# Shaping a minibinder for a restriction-modification specificity protein

The target is a type I restriction modification DNA specificity domain-containing protein from Methanobrevibacter.

Target sequence: MNKAKLKDIAEVSTGLSFRRYLDDAGEQFDVIVQRSIKKDGILDDFDSLRLNPQNLKPHHFTKKGDVLMKMPYPYDVVCVSQEGLVISDRIAIIRPHEGIDPSFIAHLLTNAHIKKQLYQLSSTERIPHASLKQIKELELVIPDLETQKRYGHLLNTINEKIAEDLKVVEYDRNLKEGILNQLWGEF

Starting binder, 65 residues: LAGELYSEEMIKAIKEMLKEAKERLEAKEKEYAEAPDASEETKEKIKTQIKSIKLEIEINEIMLE

Folding the sequences together gives this model.
């Protein structure tokens, strides 16, 4: 198990400032924006936008195994499985090197001790915002690859259970709202 | 993960949680089989609960390995 800085175990960059590429005659893309990156590994709610594709470079699109961290607090992190999404600015793109499991790193980066490193290094703005330099300098403890894969799998399975439990909560919320709507109609 | 990180008491607790989760799975699967007249929303809720219990079992099995 070794201490390492994130920049030494992954390529770290930022997403595209896409506004200058908006083009009503362009190709349709799904764009990952800040709200798309949610806790517990949830990645959804993309912007559907038309962009001029000639100015988009391959590294602006997701690749399987990309790790995305939104730079504003609370610094949520996801591991990407869907390719071909455009990654917007204010999102750090973390592409692990050989010997680093993407799922494990994504989970590790959600930890409160990591968030503390970003919060203490950020400016005193109303909403703390991690810089690319701060993210690159994050200190991590990295076990061997087999250990990374076992924890990555365990933590992914926990996130899957969380997702199913949230669906049950939503069914119960819908039941509550349905009952209240019926009472409204009676009175 | 089990040998170095968990005490004998923790391993025993995880095994008890597995036994209880398997019992809950069986009961919930029976509930699903016995509710053909339930609404589609109710059936989907029960299926979601079954999947959640199956994931609970998988999580605890991983922790014991």
């Amino acid at each position: 198990m070794n201490k390492a800085k994130l920049k030494d175990i992954a390529e770290v960059s930022t997403g595209l400032s896409f506004r200058r590429y908006l083009d009503d005659a362009g190709e349709q893309f799904d764009v990952i924006v800040q709200r798309s990156i949610k806790k517990d590994g949830i990645l959804d709610d993309f912007d559907s936008l038309r962009l001029n594709p000639q100015n988009l470079k391959p590294h602006h699109f997701t690749k399987k195994g990309d790790v995305l961290m939104k730079m504003p607090y609370p610094y949520d992190v996801v591991c990407v499985s869907q390719e071909g999404l455009v990654i917007s600015d204010r999102i750090a793109i973390i592409r692990p090197h050989e010997g680093i499991d993407p799922s494990f790193i994504a989970h590790l980066l959600t930890n409160a001790h990591i968030k503390k490193q970003l919060y203490q290094l950020s400016s005193t703005e109303r909403i703390p915002h991690a810089s690319l330099k701060q993210i690159k300098e994050l200190e991590l403890v990295i076990p061997d690859l087999e250990t990374q894969k076992r924890y990555g799998h365990l933590l992914n399975t926990i996130n899957e259970k969380i997702a199913e439990d949230l669906k049950v909560v939503e069914y119960d919320r819908n039941l509550k709202e349905g009952i209240l709507n019926q009472l409204w109609g009676e009175f | 993960l089990a040998g170095e990180l968990y005490s004998e008491e923790m391993i025993k607790a995880i095994k008890e949680m597995l036994k209880e989760a398997k019992e809950r799975l069986e009961a919930k699967e029976k509930e699903y089989a016995e509710a053909p007249d339930a609404s589609e929303e109710t059936k989907e809720k029960i299926k979601t609960q079954i999947k959640s219990i199956k994931l609970e079992i998988e999580i605890n099995e991983i922790m014991l390995e």

Every structure and binding outcome here is a model's prediction rather than a measurement.

## The binder's second helix

The first candidate makes three changes to the binder: Thr48Trp, Ser52Asn and Glu58His. Thr48 rests against target Glu164, Lys167 and Val168, Ser52 hydrogen-bonds to target Lys161 and Asp165, and Glu58 touches target Thr157. The candidate ranks far worse than the start, and the model cannot place it reliably. Tryptophan may crowd the interface, or asparagine may disturb serine's hydrogen bonds, but the effects cannot be separated.

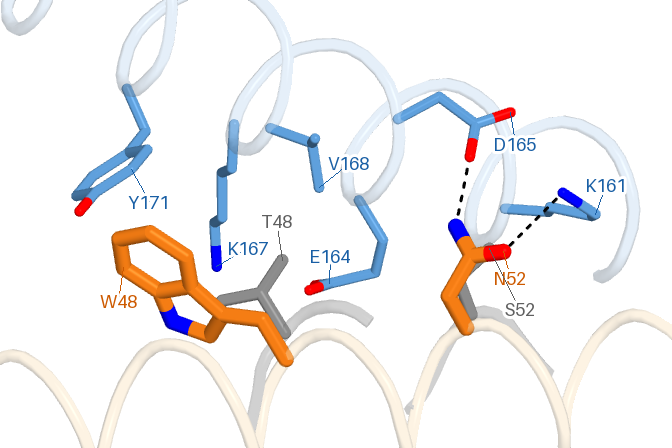
Thr48Trp and Ser52Asn near target Lys161, Glu164, Asp165 and Val168, with old side chains gray, new ones orange and target residues blue. Only one of the repeated predictions is pictured each time, with dashes for its possible hydrogen bonds; the text follows the consensus of the predictions, so the two can differ.

Again from the start, Ile59Leu and Met63Leu alter two hydrophobic residues. Ile59 lies against target Thr157, Ile158 and Lys161, and Met63 against target Leu154. This pair underperforms badly in silico. Leu63 still meets Leu154, but Leu59 keeps only Thr157 and Ile158. Moving the side chain's branch point may spoil the fit against the hydrocarbon stem of Lys161, even though the volume stays the same.

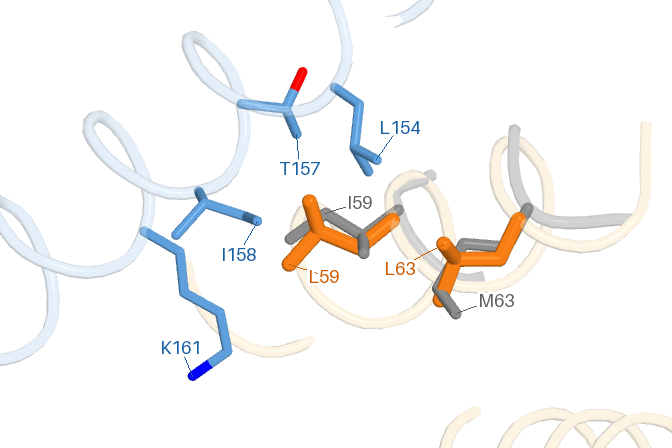
Ile59Leu and Met63Leu beside target Leu154, Thr157, Ile158 and Lys161.

Thr48Ser removes a methyl group from the residue touching target Glu164, Lys167 and Val168, while Glu61Lys reverses a charge that has no lasting partner on the target. The candidate ranks better and becomes the best design so far, so both changes carry forward. Ser48 trades threonine's packing for a hydrogen bond to Glu164. That bond is a plausible source of the gain, although Lys61 could contribute indirectly.

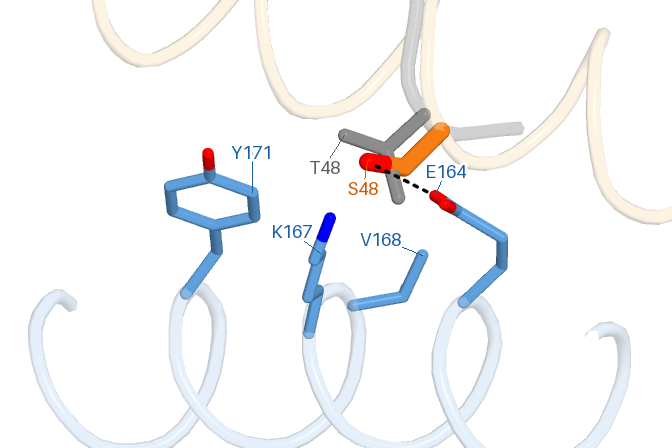
Thr48Ser with target Glu164, Lys167, Val168 and Tyr171.

## The two ends of the interface

Lys45Glu comes with Glu65Ile. Lys45 touches target Val168 and Tyr171 and forms a salt bridge with target Asp172, while the backbone of Glu65 hydrogen-bonds to target Arg150. By the model, the candidate is far less likely to bind than the best design so far. Ile65 preserves the backbone bond. Glu45 stays on Tyr171 but loses Val168 and brings a negative charge close to Asp172, so the likely problem is an attraction turned into a repulsion.

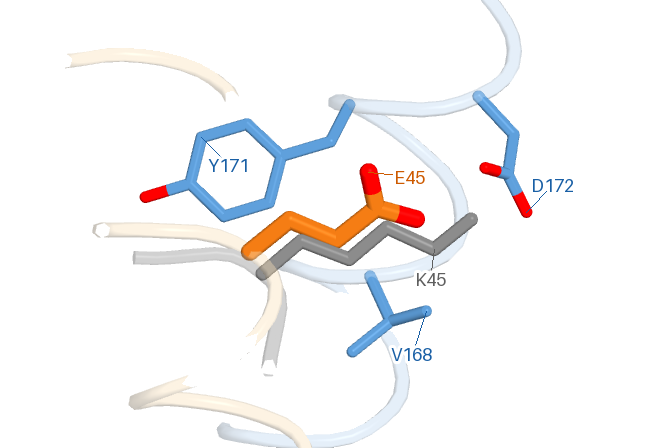
Lys45Glu with target Val168, Tyr171 and Asp172.

The next candidate combines Lys12Glu, Glu26Ala and Glu44Asn. The first two positions lie in the binder's first helix, without persistent target contacts, and Glu44, in the second helix, leans on target Tyr171. The ranking is essentially unchanged, and the candidate is not kept. Asn44 also reaches Tyr171, which suggests that this contact does not need a negative charge.

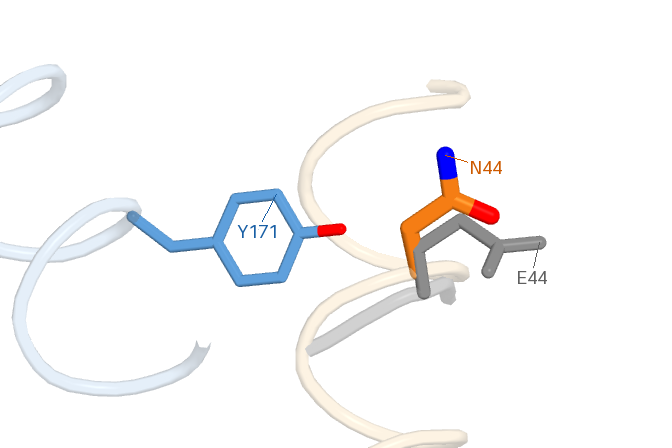
Glu44Asn beside target Tyr171.

Glu44Tyr and Met63Arg replace the residues that meet target Tyr171 and Leu154, respectively. The combination ranks worse. Tyr44 leaves Tyr171 and only grazes target Lys167, while binder Glu41 now contacts Tyr171 and binder Thr42 hydrogen-bonds to it. Arg63 remains against Leu154. Either the rearrangement around Tyr171 or the charge placed beside a hydrophobic leucine could be responsible.

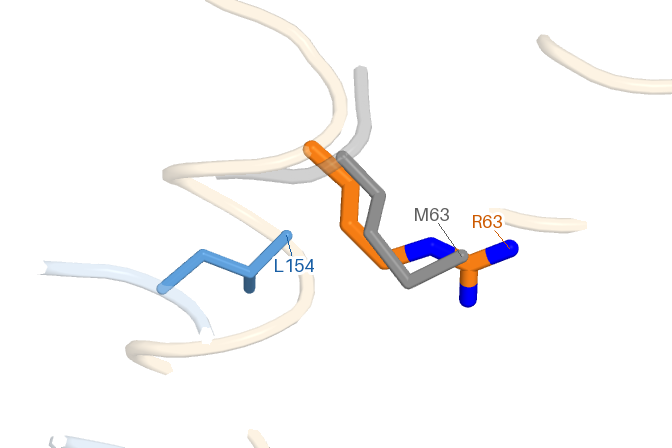
Met63Arg beside target Leu154.

## The polar centre and its flanks

Lys51Glu reverses the charge of a residue that lies along target Glu164 and forms a salt bridge with it, and Glu58Leu replaces a neighbour of target Thr157. The candidate underperforms by a wide margin in silico, with no dependable bound arrangement. Repulsion between Glu51 and Glu164 is a reasonable guess, though Leu58 may share the blame.

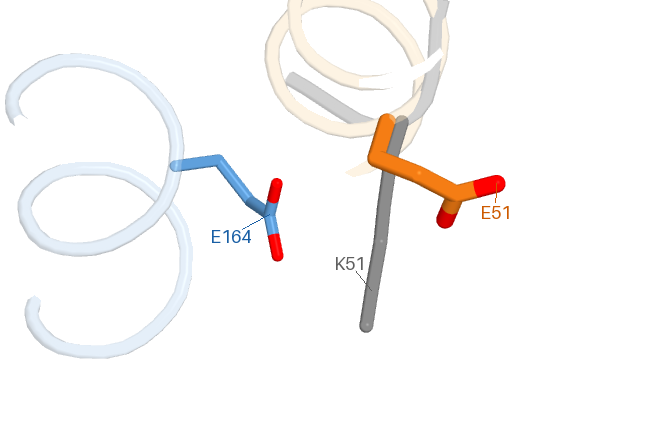
Lys51Glu near target Glu164, with the candidate laid onto the earlier design's pose.

Leu1Tyr, Ser52Glu and Ile62Glu come together. In the best design so far, Leu1 touches target Arg150, Tyr151 and Leu154, Ser52 bonds to target Lys161 and Asp165, and Ile62 sits against target His153 and Leu154. Predicted binding becomes much less likely, and the binder's placement is uncertain. Glu52 would put a longer, acidic side chain beside Asp165, and Glu62 would put a charge on a largely nonpolar patch. Either could be costly.

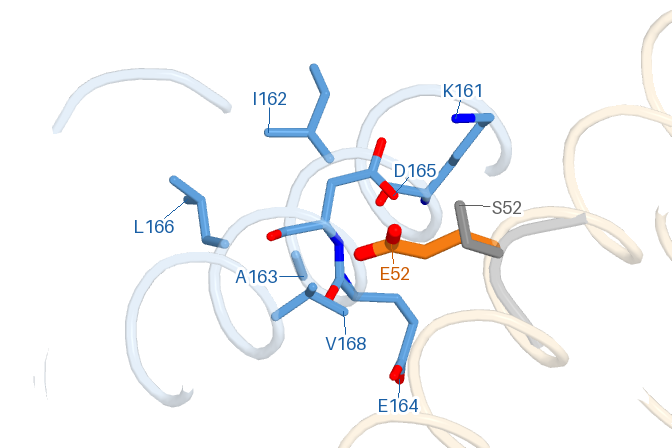
Ser52Glu near target Lys161, Glu164, Asp165 and Val168, superimposed on the earlier design's pose.

Another candidate carries Lys51Tyr, Glu56Arg and Ile62Phe. Lys51 pairs with target Glu164, Glu56 lies against target Lys161, and Ile62 covers target His153 and Leu154. It ranks far worse, and the model settles on no trustworthy complex. Each change offers a possible cause: tyrosine cannot form the salt bridge, arginine brings positive charge toward Lys161, and a rigid ring may not fit where isoleucine does.

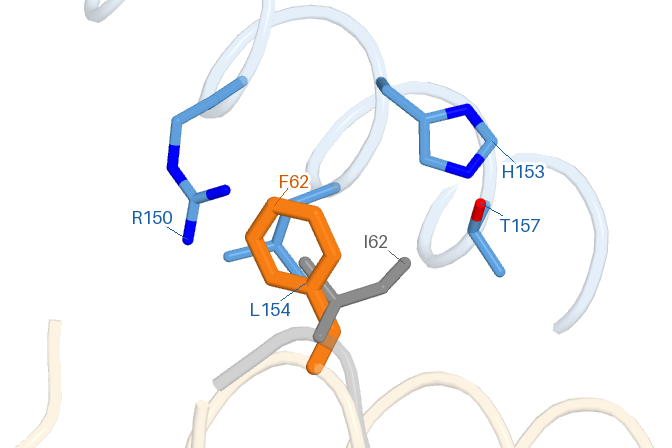
Ile62Phe with target Arg150, His153, Leu154 and Thr157.

Leu1Met alters the terminal loop residue that touches target Arg150, Tyr151 and Leu154, and Glu44Asn returns at the contact with target Tyr171. The candidate performs about as well in silico as the best design so far, which stays in place. Asn44 holds its contact, whereas Met1 makes no stable one. The binder's N-terminus therefore seems to contribute little.

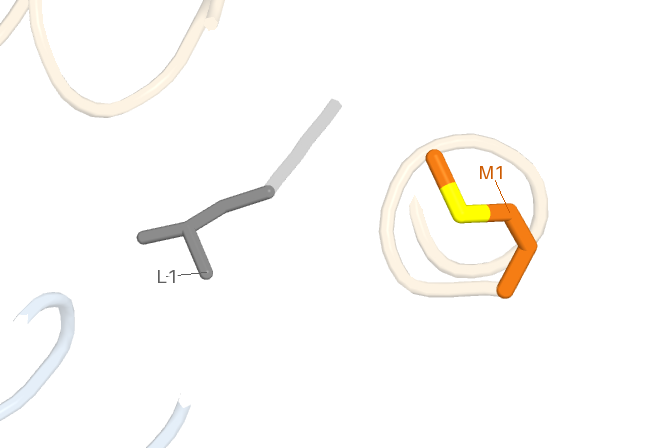
Leu1Met, with the old binder laid onto the new pose and no target residue near enough to draw.

## Around target Leu154, Thr157 and Lys161

Glu56Tyr replaces a neighbour of target Lys161, and Ile62Leu reshapes the side chain on target His153 and Leu154. The model finds this candidate less likely to bind. Both new residues retain those partners, but the salt bridge from binder Lys51 to target Glu164 disappears. That loss, the removal of a negative charge near Lys161 or leucine's different shape might matter; the contacts do not settle which.

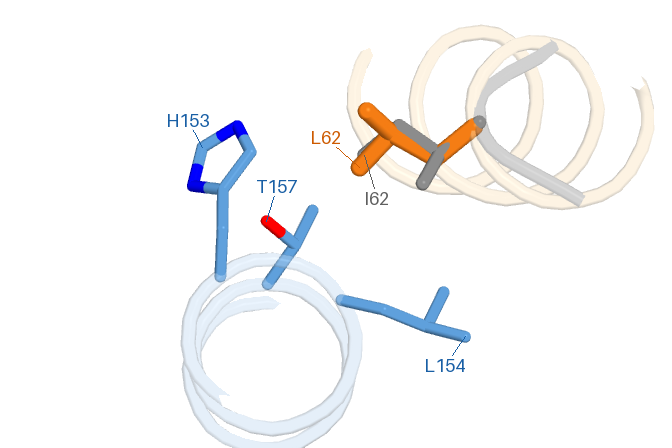
Ile62Leu with target His153, Leu154 and Thr157.

Leu5Ala, Glu41Leu and Ile59Thr are tried together. Leu5 just brushes target Tyr151, as Glu41 does target Tyr171, while Ile59 nestles against target Thr157, Ile158 and Lys161. The result ranks far worse. Ala5 loses its contact, Leu41 settles on Tyr171, and binder Leu55 gains Thr157. Thr59 meets target Leu154 and Ile158 but gives up Thr157 and Lys161. As with leucine earlier, a poorer fit at position 59 is the likely cause, here with added polarity.

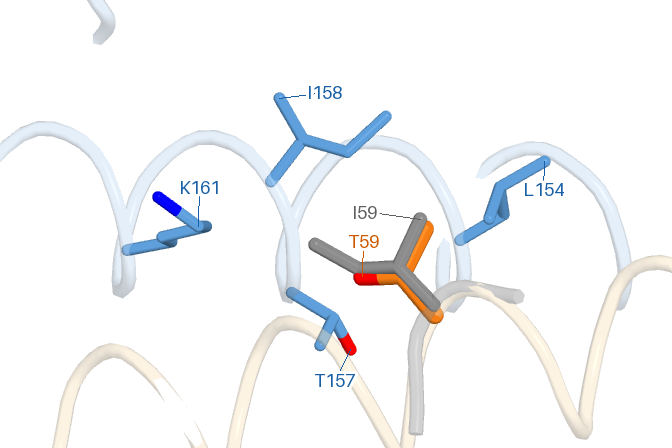
Ile59Thr among target Leu154, Thr157, Ile158 and Lys161.

The next changes are Glu44Asp, Leu55Phe and Met63Leu. Glu44 touches target Tyr171, Leu55 target Glu160 and Lys161, and Met63 target Leu154. The candidate ranks about level with the best design so far and is not adopted. Asp44 and Leu63 keep their partners. Phe55 adds target Thr157 and Glu164, perhaps offsetting the loss of binder Lys51's salt bridge. Because Met63Leu is tolerated here, Ile59Leu looks the likelier culprit in their earlier pairing.

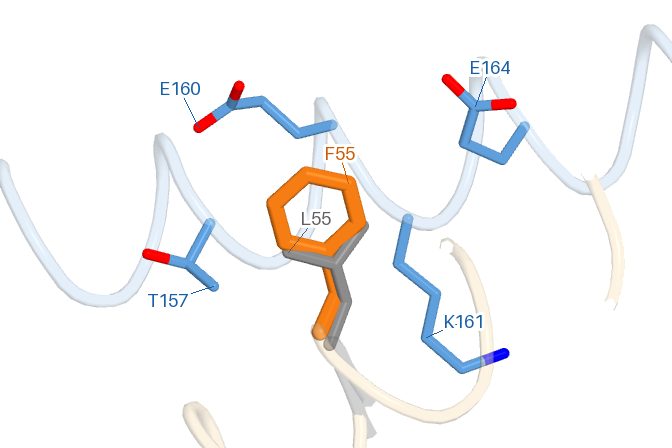
Leu55Phe with target Thr157, Glu160, Lys161 and Glu164.

Ser52Asp changes the hydrogen-bond partner of target Lys161 and Asp165, and Glu65His changes the terminal residue whose backbone bonds to target Arg150. The candidate underperforms severely in silico and cannot be positioned with confidence. A backbone bond should depend little on the side chain, so suspicion falls on Asp52, an acid facing an acid. Asparagine and glutamate here also accompany large losses, suggesting that serine's small size matters too.

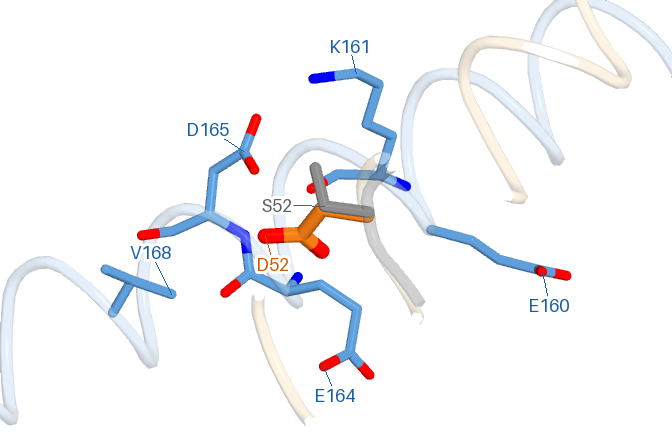
Ser52Asp near target Lys161, Glu164 and Asp165, overlaid on the earlier design's pose.

Glu44Val, Leu55Gln and Ile59Ser make up another candidate. Glu44 contacts target Tyr171, Leu55 spans target Glu160 and Lys161, and Ile59 meets target Thr157, Ile158 and Lys161. By the model, it is much less likely to bind, and no reliable binding mode emerges. Positions 55 and 59 are one helical turn apart, so making both polar probably removes a continuous hydrophobic surface.

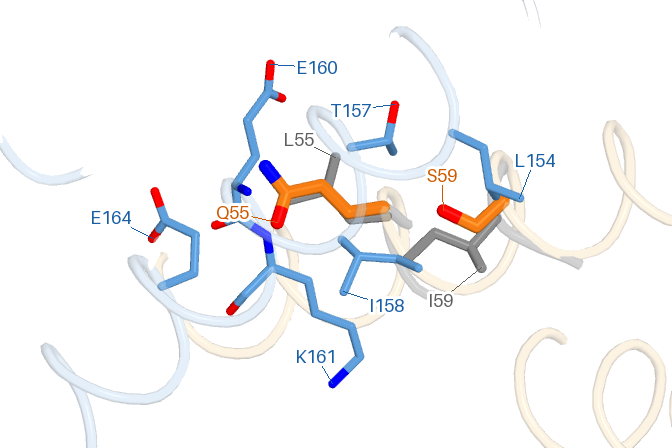
Ile59Ser and Leu55Gln near target Thr157, Ile158, Glu160 and Lys161, placed on the earlier design's pose.

Met10Glu and Ile46Leu, at positions with no regular target contact, join Ile62Met at the contact with target His153 and Leu154. This candidate outperforms the best design so far in silico and replaces it, with all three changes carried forward. Met62 keeps both partners and also reaches target Thr157. Its flexible, unbranched chain may follow this surface more closely, although the other two changes could help through the binder's own fold.

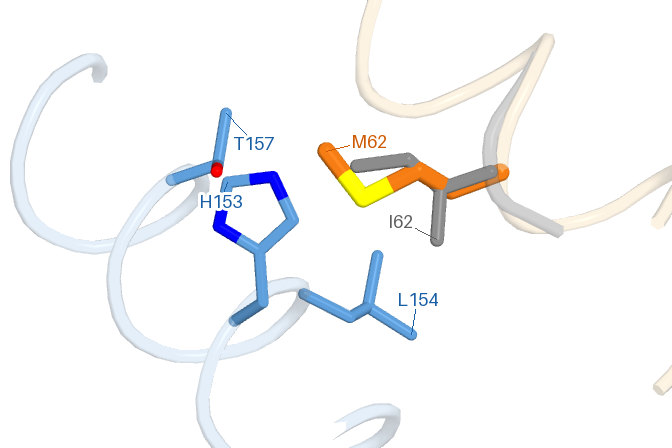
Ile62Met with target His153, Leu154 and Thr157.

On this new background, Thr42Ser alters a residue without a consistent target partner, and Leu55Val shortens the side chain lying across target Glu160 and Lys161. The candidate ranks far worse. Val55 retains both contacts and adds target Thr157, so the contacts do not explain the drop. Valine's shorter reach or weaker preference for helices may be involved, which would fit the tolerance of phenylalanine here.

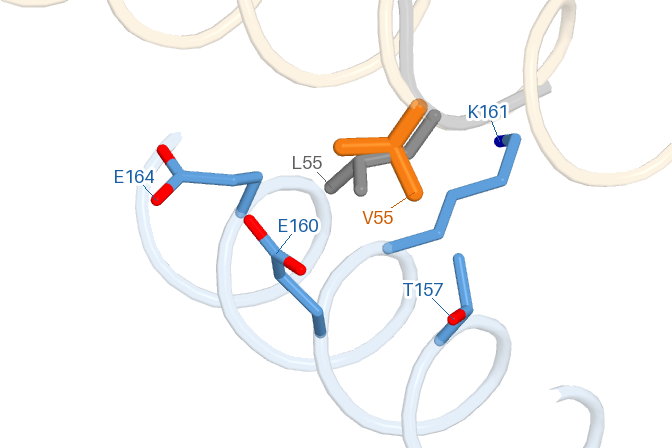
Leu55Val with target Thr157, Glu160, Lys161 and Glu164.

Glu20Gly, Gln49Glu and Glu58Lys are made together. Glu20, in the first helix, has no lasting target contact, Gln49 touches target Val168, and Glu58 touches target Thr157. The model finds the candidate about as likely to bind as the best design so far, and the changes are not kept. Glu49 and Lys58 maintain the same contacts, which probably depend more on the side chains' carbon stems than on their charges.

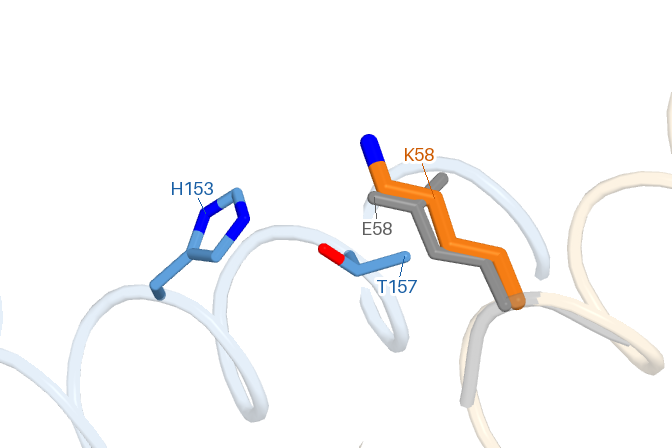
Glu58Lys beside target His153 and Thr157.

## The whole interface

The best design overall ranks better than the start and carries Met10Glu, Ile46Leu, Thr48Ser, Glu61Lys and Ile62Met.

Final sequence: LAGELYSEEEIKAIKEMLKEAKERLEAKEKEYAEAPDASEETKEKLKSQIKSIKLEIEINKMMLE

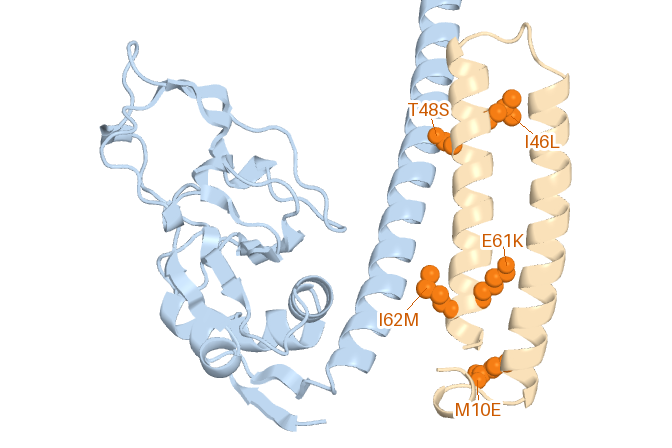
The final complex, with the target pale blue, the binder pale orange and side chains that differ from the start as orange spheres.

The predictions favor a binder whose second helix follows the target's helical surface from about His153 to Asp172, with hydrophobic residues toward its C-terminal end. They favor isoleucine at binder position 59, leucine at 55, where phenylalanine also appears acceptable, methionine at 62, and methionine or leucine at 63.

Along the rest of the helix, they favor matched polar groups: binder Ser52 bonding to target Lys161 and Asp165, binder Ser48 and Lys51 facing target Glu164, and binder Lys45 pairing with target Asp172. The Lys51 salt bridge appears dispensable in at least one setting, and binder positions 1, 44, 49 and 58 accept some variation.

The changes to avoid, by these predictions, are acids at binder positions 45, 51 and 52, bulk at 48 or 52, valine at 55, and polar or charged residues along the hydrophobic strip. Even leucine in place of Ile59 appears costly. Because every candidate combines changes, each of these preferences remains an inference.